Q: The target is the putative regulatory protein Tmel_0100, with this sequence: MFGLINIGFGNVIAGDRIVAIVNPESAPLKRLKEDAKEEGKLIDATYGRKTRAILISDSNHIILSAIQPETIAQRFMQSFFEIEEQLERIRRKG

The starting minibinder is: SEPFIAVSPDGVVGIMNRIVALHRRAKRRGDRRGIRFWRRVQKTAIAQLPRDEARRVLDFLLRELRGPSDAAFLAELAADFDRIH

Predicted starting complex, target first:
């Protein structure tokens, strides 16, 4: 389970909705971005800065972030471990 | 370059399991745009992962995608793998 993840400029996303975080540079990803934009499923959270990461959601959205993919991934994993520790505390008290 | 796949503690296998589930859901719903979307995500994984991980993904998809419409797509994935790696 993941919490809310900061993806830049005060924007947060539910971590459980994110399937993958990818580098913005590849031919298949270019086509994904084009299709998402055409369908109104492209979310630009870069605020005009260079896209450093692309997040792929379980709702078929493509989210552009100016934060490096390693940093977003680190935030995901930290959120996961914090929530798992909370759940283990709940389980242990039984 | 490598995709940084960070949303599963089980690594690439966990991510690919989720992608296959979403692909199958789109097929069950007759959602042609969703099918195209998740197929392109699978192609992105082949293109961005290092060779050994991309090979494991390809082998996994060959095992998991068994529908009549998947044969042509799997041939595309295998061709992409050979061209890129």
């Amino acid at each position: 389970m993941f919490g809310l993840i900061n993806i830049g400029f005060g924007n947060v996303i539910a971590g459980d909705r994110i399937v993958a975080i990818v580098n913005p540079e590849s031919a298949p990803l270019k086509r994904l971005k084009e299709d998402a934009k055409e369908e109104g499923k492209l979310i630009d959270a870069t605020y005009g800065r260079k896209t450093r990461a692309i997040l792929i959601s379980d709702s078929n959205h493509i989210i552009l972030s100016a934060i490096q993919p390693e940093t977003i991934a680190q935030r995901f994993m930290q959120s996961f471990f914090e929530i798992e520790e909370q759940l283990e505390r709940i389980r242990r008290k039984g | 370059s490598e995709p940084f796949i960070a949303v599963s503690p089980d690594g690439v296998v966990g991510i690919m399991n989720r992608i296959v589930a979403l692909h199958r859901r789109a097929k069950r719903r007759g959602d042609r745009r969703g099918i195209r979307f998740w197929r392109r995500v699978q192609k992105t994984a082949i293109a961005q992962l290092p060779r050994d991980e991309a090979r494991r993904v390809l082998d996994f998809l060959l095992r998991e995608l068994r529908g009549p419409s998947d044969a042509a797509f799997l041939a595309e994935l295998a061709a992409d793998f050979d061209r890129i790696h």

A: All structures and effects on binding described here are computed, not measured.

Q: The first candidate is p.Glu2Tyr. The binder's Glu2 lies in a loop and hydrogen-bonds through its backbone to target Asn23. What happens?

A: Predicted binding is unchanged, and the starting design remains the parent sequence. Tyr2 makes the same bond, which probably explains the indifference, since a backbone interaction needs no particular side chain.

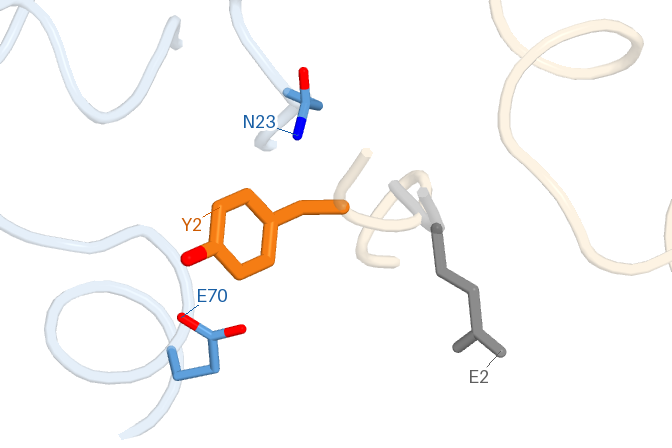
The p.Glu2Tyr site near target Asn23 and Glu70, with the old side chain in gray, the new one in orange and target residues in blue. Dashes in these pictures mark polar contacts in a single prediction; the text goes by what most predictions agree on, which may be fewer bonds.

Q: What about p.Gln48Glu? Gln48, in the binder's second helix, rests against target Asn23 and hydrogen-bonds to its backbone.

A: This mutation is predicted to weaken binding and is not kept. Glu48 touches and hydrogen-bonds to target Ser26 instead, while binder Lys43 loses contact with target Pro28. Glutamine's amide can donate a hydrogen bond and a charged glutamate cannot, which may be why the link to Asn23 goes.

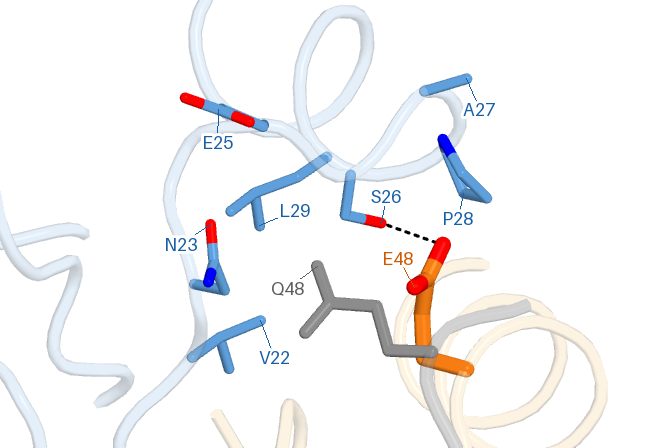
The p.Gln48Glu site with target Asn23, Ser26 and Pro28.

Q: In the same helix, Phe37 lies against target Leu32, Ile56, Asn60 and Ile62. How does p.Phe37Met fare?

A: It scores below the parent sequence and is dropped. Met37 retains only Asn60, and binder Trp38 loses its packing against target Asp58 and Asn60. New contacts, from binder Arg25 to the target's Asp58 backbone and from binder Thr44 to target Leu29, do not compensate. A flexible methionine seems to cover this largely hydrophobic patch less well than a broad ring.

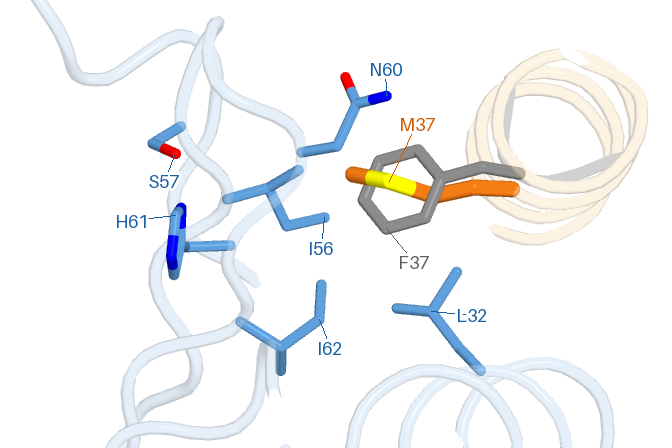
The p.Phe37Met site with target Leu32, Ile56, Asn60 and Ile62.

Q: Consider p.Ile15Ala/p.Gln48Glu. Ile15, in the binder's first helix, only grazes target Val19, and Gln48 has its bond to target Asn23.

A: The pair is predicted to be neutral, so the parent sequence stays. Glu48 again shifts to target Ser26, and the contact between binder Lys43 and target Pro28 is again lost. Ala15 hardly reaches Val19, but binder Val7 gains a backbone hydrogen bond with that residue and touches target Ala20. Since Glu48 alone is a predicted loss, Ala15 appears to offset it, perhaps by giving the binder's loop room to settle.

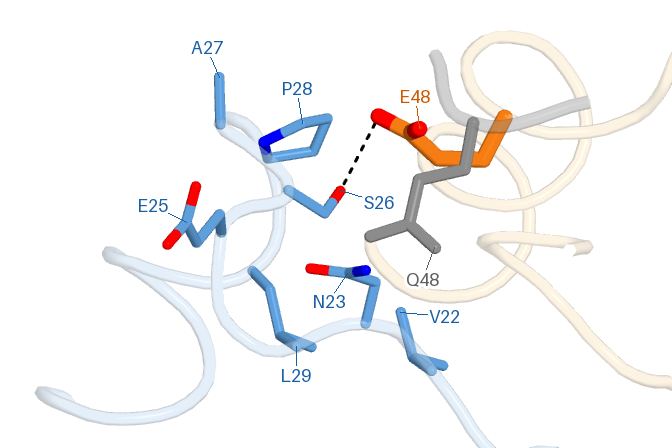
The p.Gln48Glu site in the double mutant, with target Asn23, Ser26 and Pro28.

Q: Thr44, in the binder's second helix, makes only glancing contact with target Ser26, Pro28, Leu29 and Leu32. What does p.Thr44Val do?

A: It is predicted to strengthen binding, and this candidate becomes the parent sequence. Val44 nestles against target Val22, Pro28 and Leu29. Valine has nearly the shape of threonine, with a methyl replacing the hydroxyl, so it probably suits these nonpolar neighbors without demanding extra space.

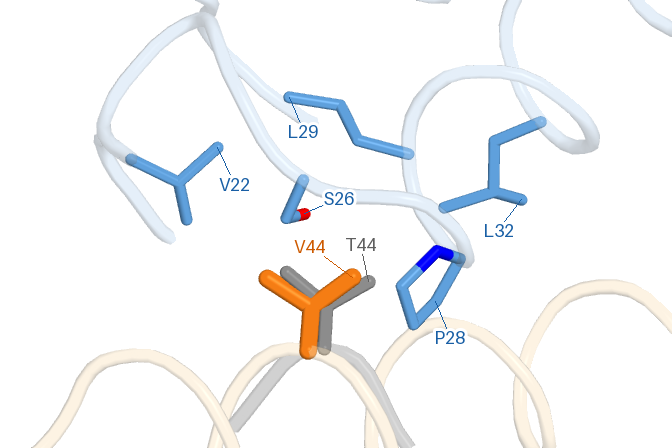
The p.Thr44Val site with target Val22, Ser26, Pro28, Leu29 and Leu32.

Q: Next is p.Arg18Asp/p.Arg40Met. Binder Arg18 hydrogen-bonds to the backbone of target Asp16 and Ile18, touches Val19 and forms a salt bridge with Asp58. Binder Arg40 lies along target Leu32 and the like-charged Arg31, with a salt bridge to Asp35.

A: The result is a large predicted loss, and neither mutation is carried forward. Asp18 has no stable contact with the target, while Met40 lies against target Pro28, Arg31 and Leu32 without the salt bridge. Stripping away Arg18's network and putting a negative charge near an acidic patch is a plausible cause, though this candidate cannot separate the two mutations.

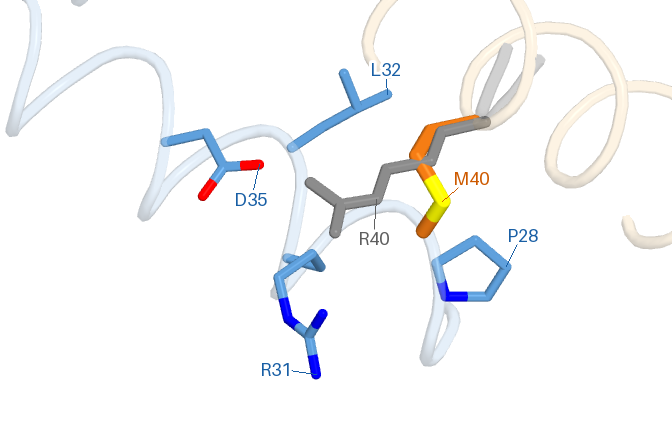
The p.Arg40Met site with target Pro28, Arg31, Leu32 and Asp35.

Q: And p.Val44Gln, where the binder's valine meets target Val22, Pro28 and Leu29?

A: Predicted binding is greatly reduced, so Val44 stays. Gln44 hydrogen-bonds to target Ser26 and the Leu29 backbone, and binder Pro3 gains a backbone bond with target Asn23. However, the valine's packing disappears, as does the bond from binder Gln48 to Asn23. New hydrogen bonds seem a poor exchange for a close nonpolar fit here.

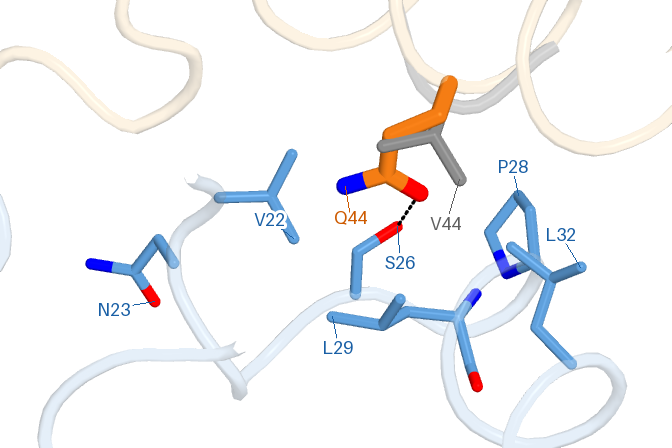
The p.Val44Gln site with target Val22, Ser26, Pro28 and Leu29.

Q: What comes of p.Ile15Thr, given that binder Ile15 just brushes target Val19?

A: It scores above the parent sequence and takes its place. Thr15 only skims target Val19 and Ala20, while binder Ile5 gains contact with target Ala73. The residue's own contacts do not explain the gain. As with alanine, a smaller side chain may help the nearby loop sit against the target.

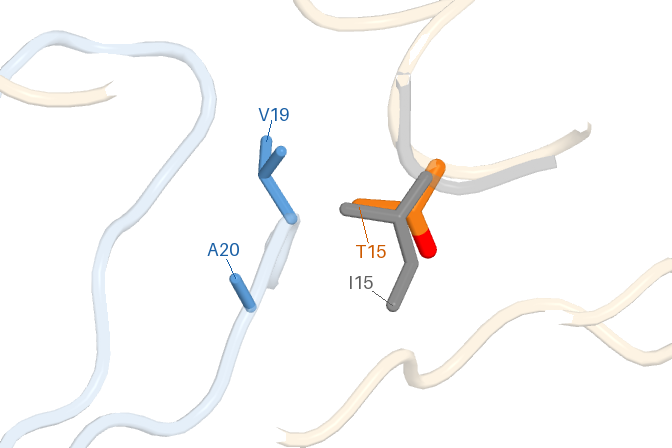
The p.Ile15Thr site with target Val19 and Ala20.

Q: From that threonine, with its faint contact to target Val19 and Ala20, what is the effect of p.Thr15Gln?

A: The mutation is predicted to be deleterious, and Thr15 is retained. Gln15 touches Val19 and hydrogen-bonds to its backbone, so the contacts alone would suggest the opposite. The position may simply favor a short side chain, and fixing a flexible, polar one in place can cost more than its bond returns.

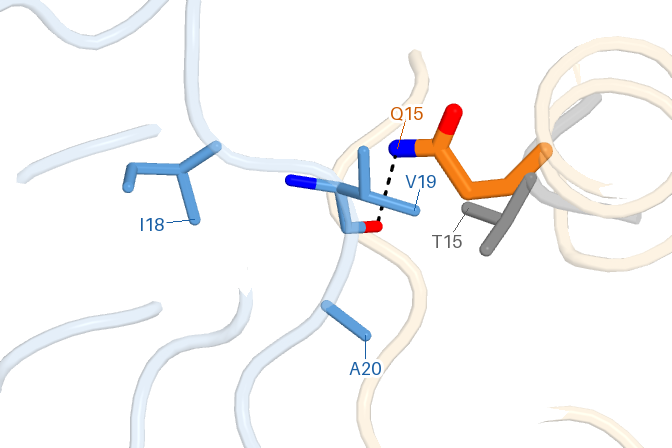
The p.Thr15Gln site with target Ile18, Val19 and Ala20.

Q: Now take p.Arg18Asn. The binder's arginine reaches the backbone of target Asp16 and Ile18, along with Val19 and Asp58.

A: This candidate scores below the parent sequence and is set aside. Like aspartate, Asn18 holds no lasting contact with the target. Because asparagine is uncharged, repulsion is not needed for a predicted loss here. Arginine's reach, positive charge and hydrogen-bond donors probably all matter.

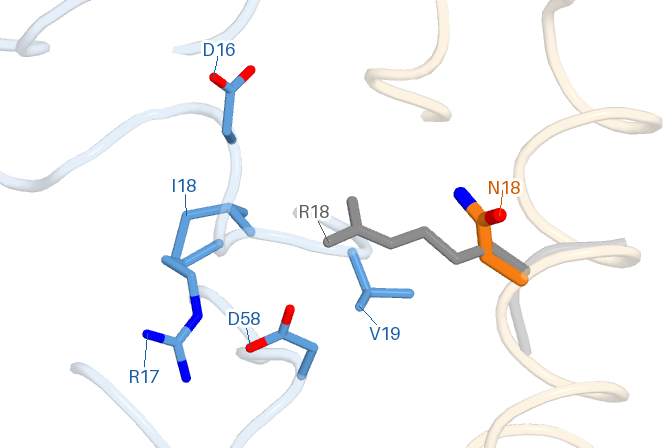
The p.Arg18Asn site with target Asp16, Ile18, Val19 and Asp58.

Q: Binder Val7 sits in a loop against target Ile21 and Phe76. How does p.Val7Arg compare?

A: Predicted binding is essentially unchanged, so the parent sequence keeps Val7. Arg7 stretches across target Phe2, Ile18 and Phe76 and hydrogen-bonds to the Ile18 backbone. The Ile21 contact goes, however, and binder Ile5 loses target Glu70 and Ala73. The gains and losses appear to cancel.

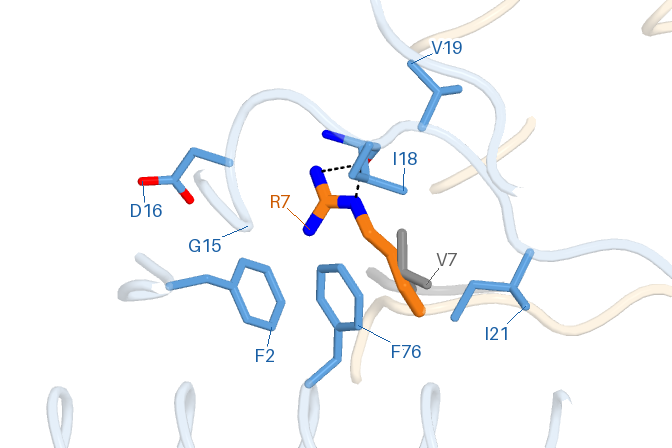
The p.Val7Arg site with target Phe2, Ile18, Ile21 and Phe76.

Q: In the current parent sequence, Glu2 rests against target Asn23. What does p.Glu2Tyr do in this setting?

A: It is predicted to be neutral and is not adopted. Tyr2 now makes no persistent contact with the target. Losing that contact at no evident cost suggests that this position near the binder's end contributes little.

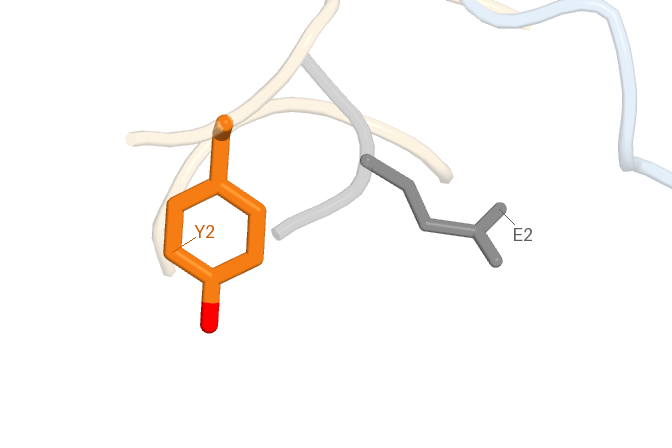
The p.Glu2Tyr site, with the old binder laid onto the new pose and no target residue close enough to be drawn.

Q: What about p.Val7Arg/p.Arg40Leu? Binder Val7 touches target Ile21 and Phe76, while binder Arg40 contacts target Arg31 and Leu32 and pairs with Asp35.

A: Predicted binding is improved, and both mutations enter the parent sequence. Arg7 again meets target Phe2, Ile18 and Phe76 and bonds to the Ile18 backbone, and this time binder Ile5 loses only target Glu70. Leu40 sits against target Pro28, Arg31 and Leu32. Arg7 alone is neutral, so the gain likely comes from Leu40 or from the combination. Adding nonpolar contact and removing a positive charge beside Arg31 may outweigh the lost salt bridge.

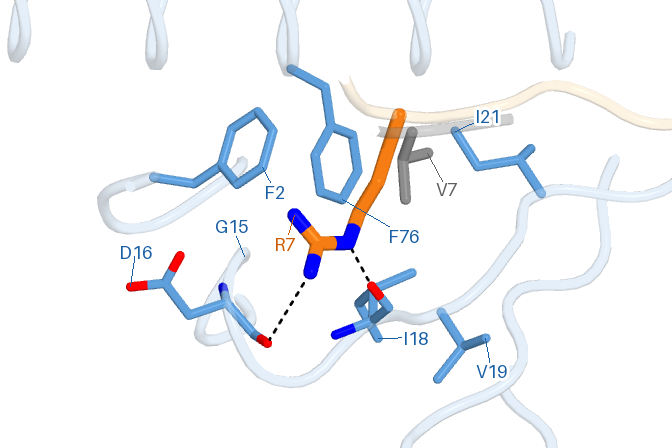
The p.Val7Arg site in the double mutant, with target Phe2, Ile18, Ile21 and Phe76.

Q: Then comes p.Phe37Met/p.Val41Ala. Binder Phe37 covers target Leu32, Ile56, Asn60 and Ile62, and binder Val41 shares Leu32 and Ile56.

A: This candidate scores far below the parent sequence and is discarded. The complex cannot be modelled with confidence, so no new contacts can be described. Met37 is already a predicted loss alone, and trimming Val41 may further hollow out the same hydrophobic patch, although Ala41 is not tested separately.

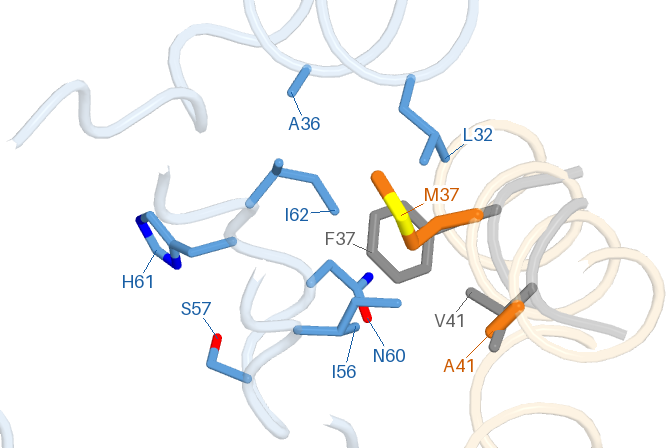
The p.Phe37Met/p.Val41Ala sites with target Leu32, Ile56, Asn60 and Ile62.

Q: Arg36, in the binder's second helix, forms a salt bridge with target Asp35. What follows from p.Arg36Val?

A: The effect on predicted binding is neutral, and Arg36 stays. Val36 scarcely reaches Asp35, and the salt bridge is gone. Such pairs often add little when water can compete for both charges, which may be the case here.

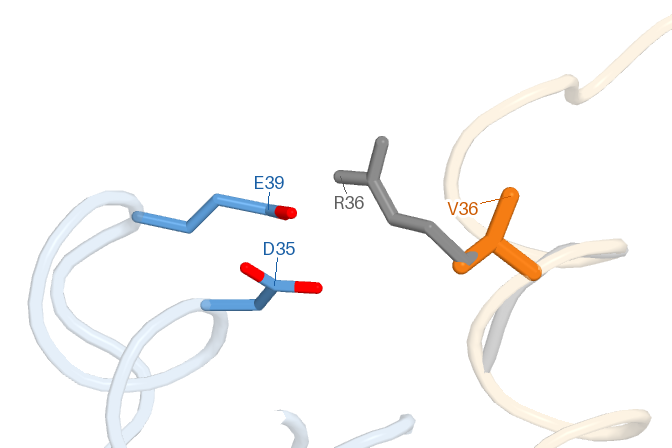
The p.Arg36Val site with target Asp35 and Glu39.

Q: And p.Arg36Thr, replacing that same partner of target Asp35 with a small polar residue?

A: It scores about level with the parent sequence, which is retained. Thr36 has only marginal contact with target Arg31 and Asp35. With charged, nonpolar and polar residues performing alike, this position appears tolerant.

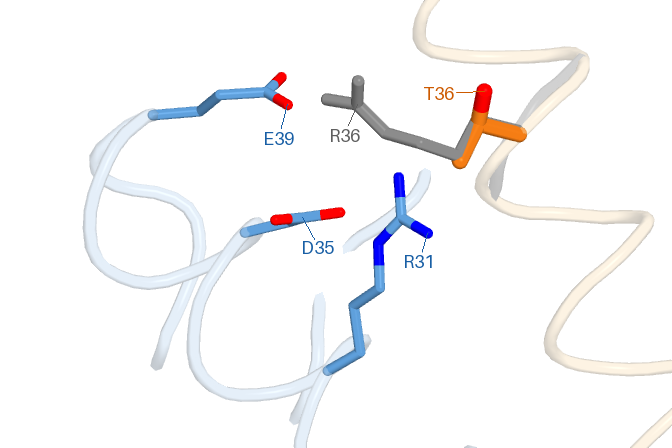
The p.Arg36Thr site with target Arg31, Asp35 and Glu39.

Q: Binder Val44 lies against target Val22, Pro28 and Leu29. What is the outcome of p.Val44Phe?

A: It is predicted to weaken binding sharply, so valine remains. Phe44 touches the same residues plus target Ser26, but binder Leu40 and Lys43 both lose target Pro28, and binder Gln48 loses its bond to the target's Asn23 backbone. The ring probably wedges the helix away. Taken with the threonine and glutamine results, this points to a site that needs something both small and nonpolar.

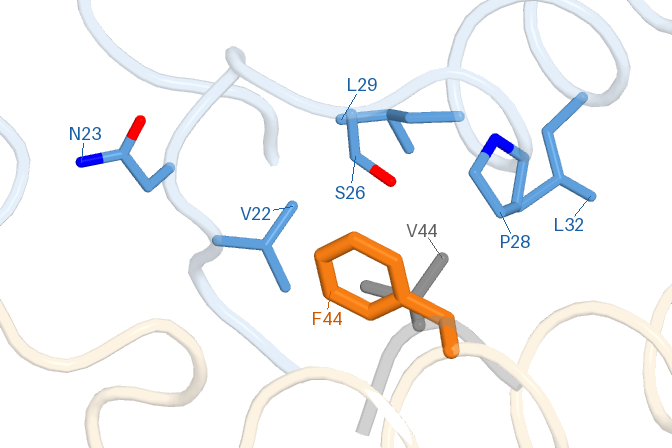
The p.Val44Phe site with target Val22, Asn23, Ser26, Pro28 and Leu29.

Q: Which design is best overall?

A: The one carrying p.Val7Arg/p.Ile15Thr/p.Arg40Leu/p.Thr44Val, which scores far above the starting design and has a confidently predicted interface. Its sequence is: SEPFIARSPDGVVGTMNRIVALHRRAKRRGDRRGIRFWRLVQKVAIAQLPRDEARRVLDFLLRELRGPSDAAFLAELAADFDRIH

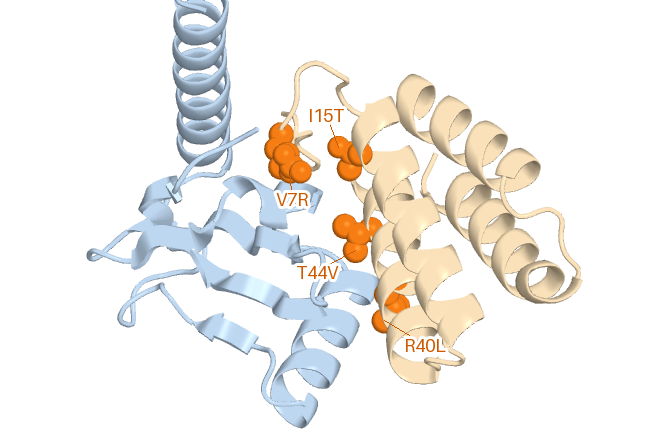
The whole final complex, with the target in pale blue, the binder in pale orange and the side chains that differ from the start as orange spheres.

Q: What does this target want from a binder?

A: The predictions favor a hydrophobic face on the binder's second helix. That means aromatic Phe37, supported by Val41, over the target's Leu32 and Ile56 patch, and compact Val44 against target Val22, Pro28 and Leu29. Leu40 beside target Arg31 is also favored, at least together with Arg7. Binder Trp38 contacts target Val19, Ile56, Asp58 and Asn60, though no mutation tests it.

Among polar contacts, the predictions favor the long, positive Arg18 reaching target Asp58 and the nearby backbone, and the neutral amide of Gln48 at target Asn23. The binder's opening loop adds backbone bonds from Pro3 and Ile5 to target Asn23 and Ile21. Binder position 15 seems best kept small, while positions 2 and 36 tolerate the changes tried.

The predictions argue against shortening binder Arg18, giving up the ring at 37, placing an acid at 48, or putting a bulky or polar residue at 44. They also discourage adding hydrogen bonds for their own sake, since glutamine gains them at both 15 and 44 yet is a predicted loss at each.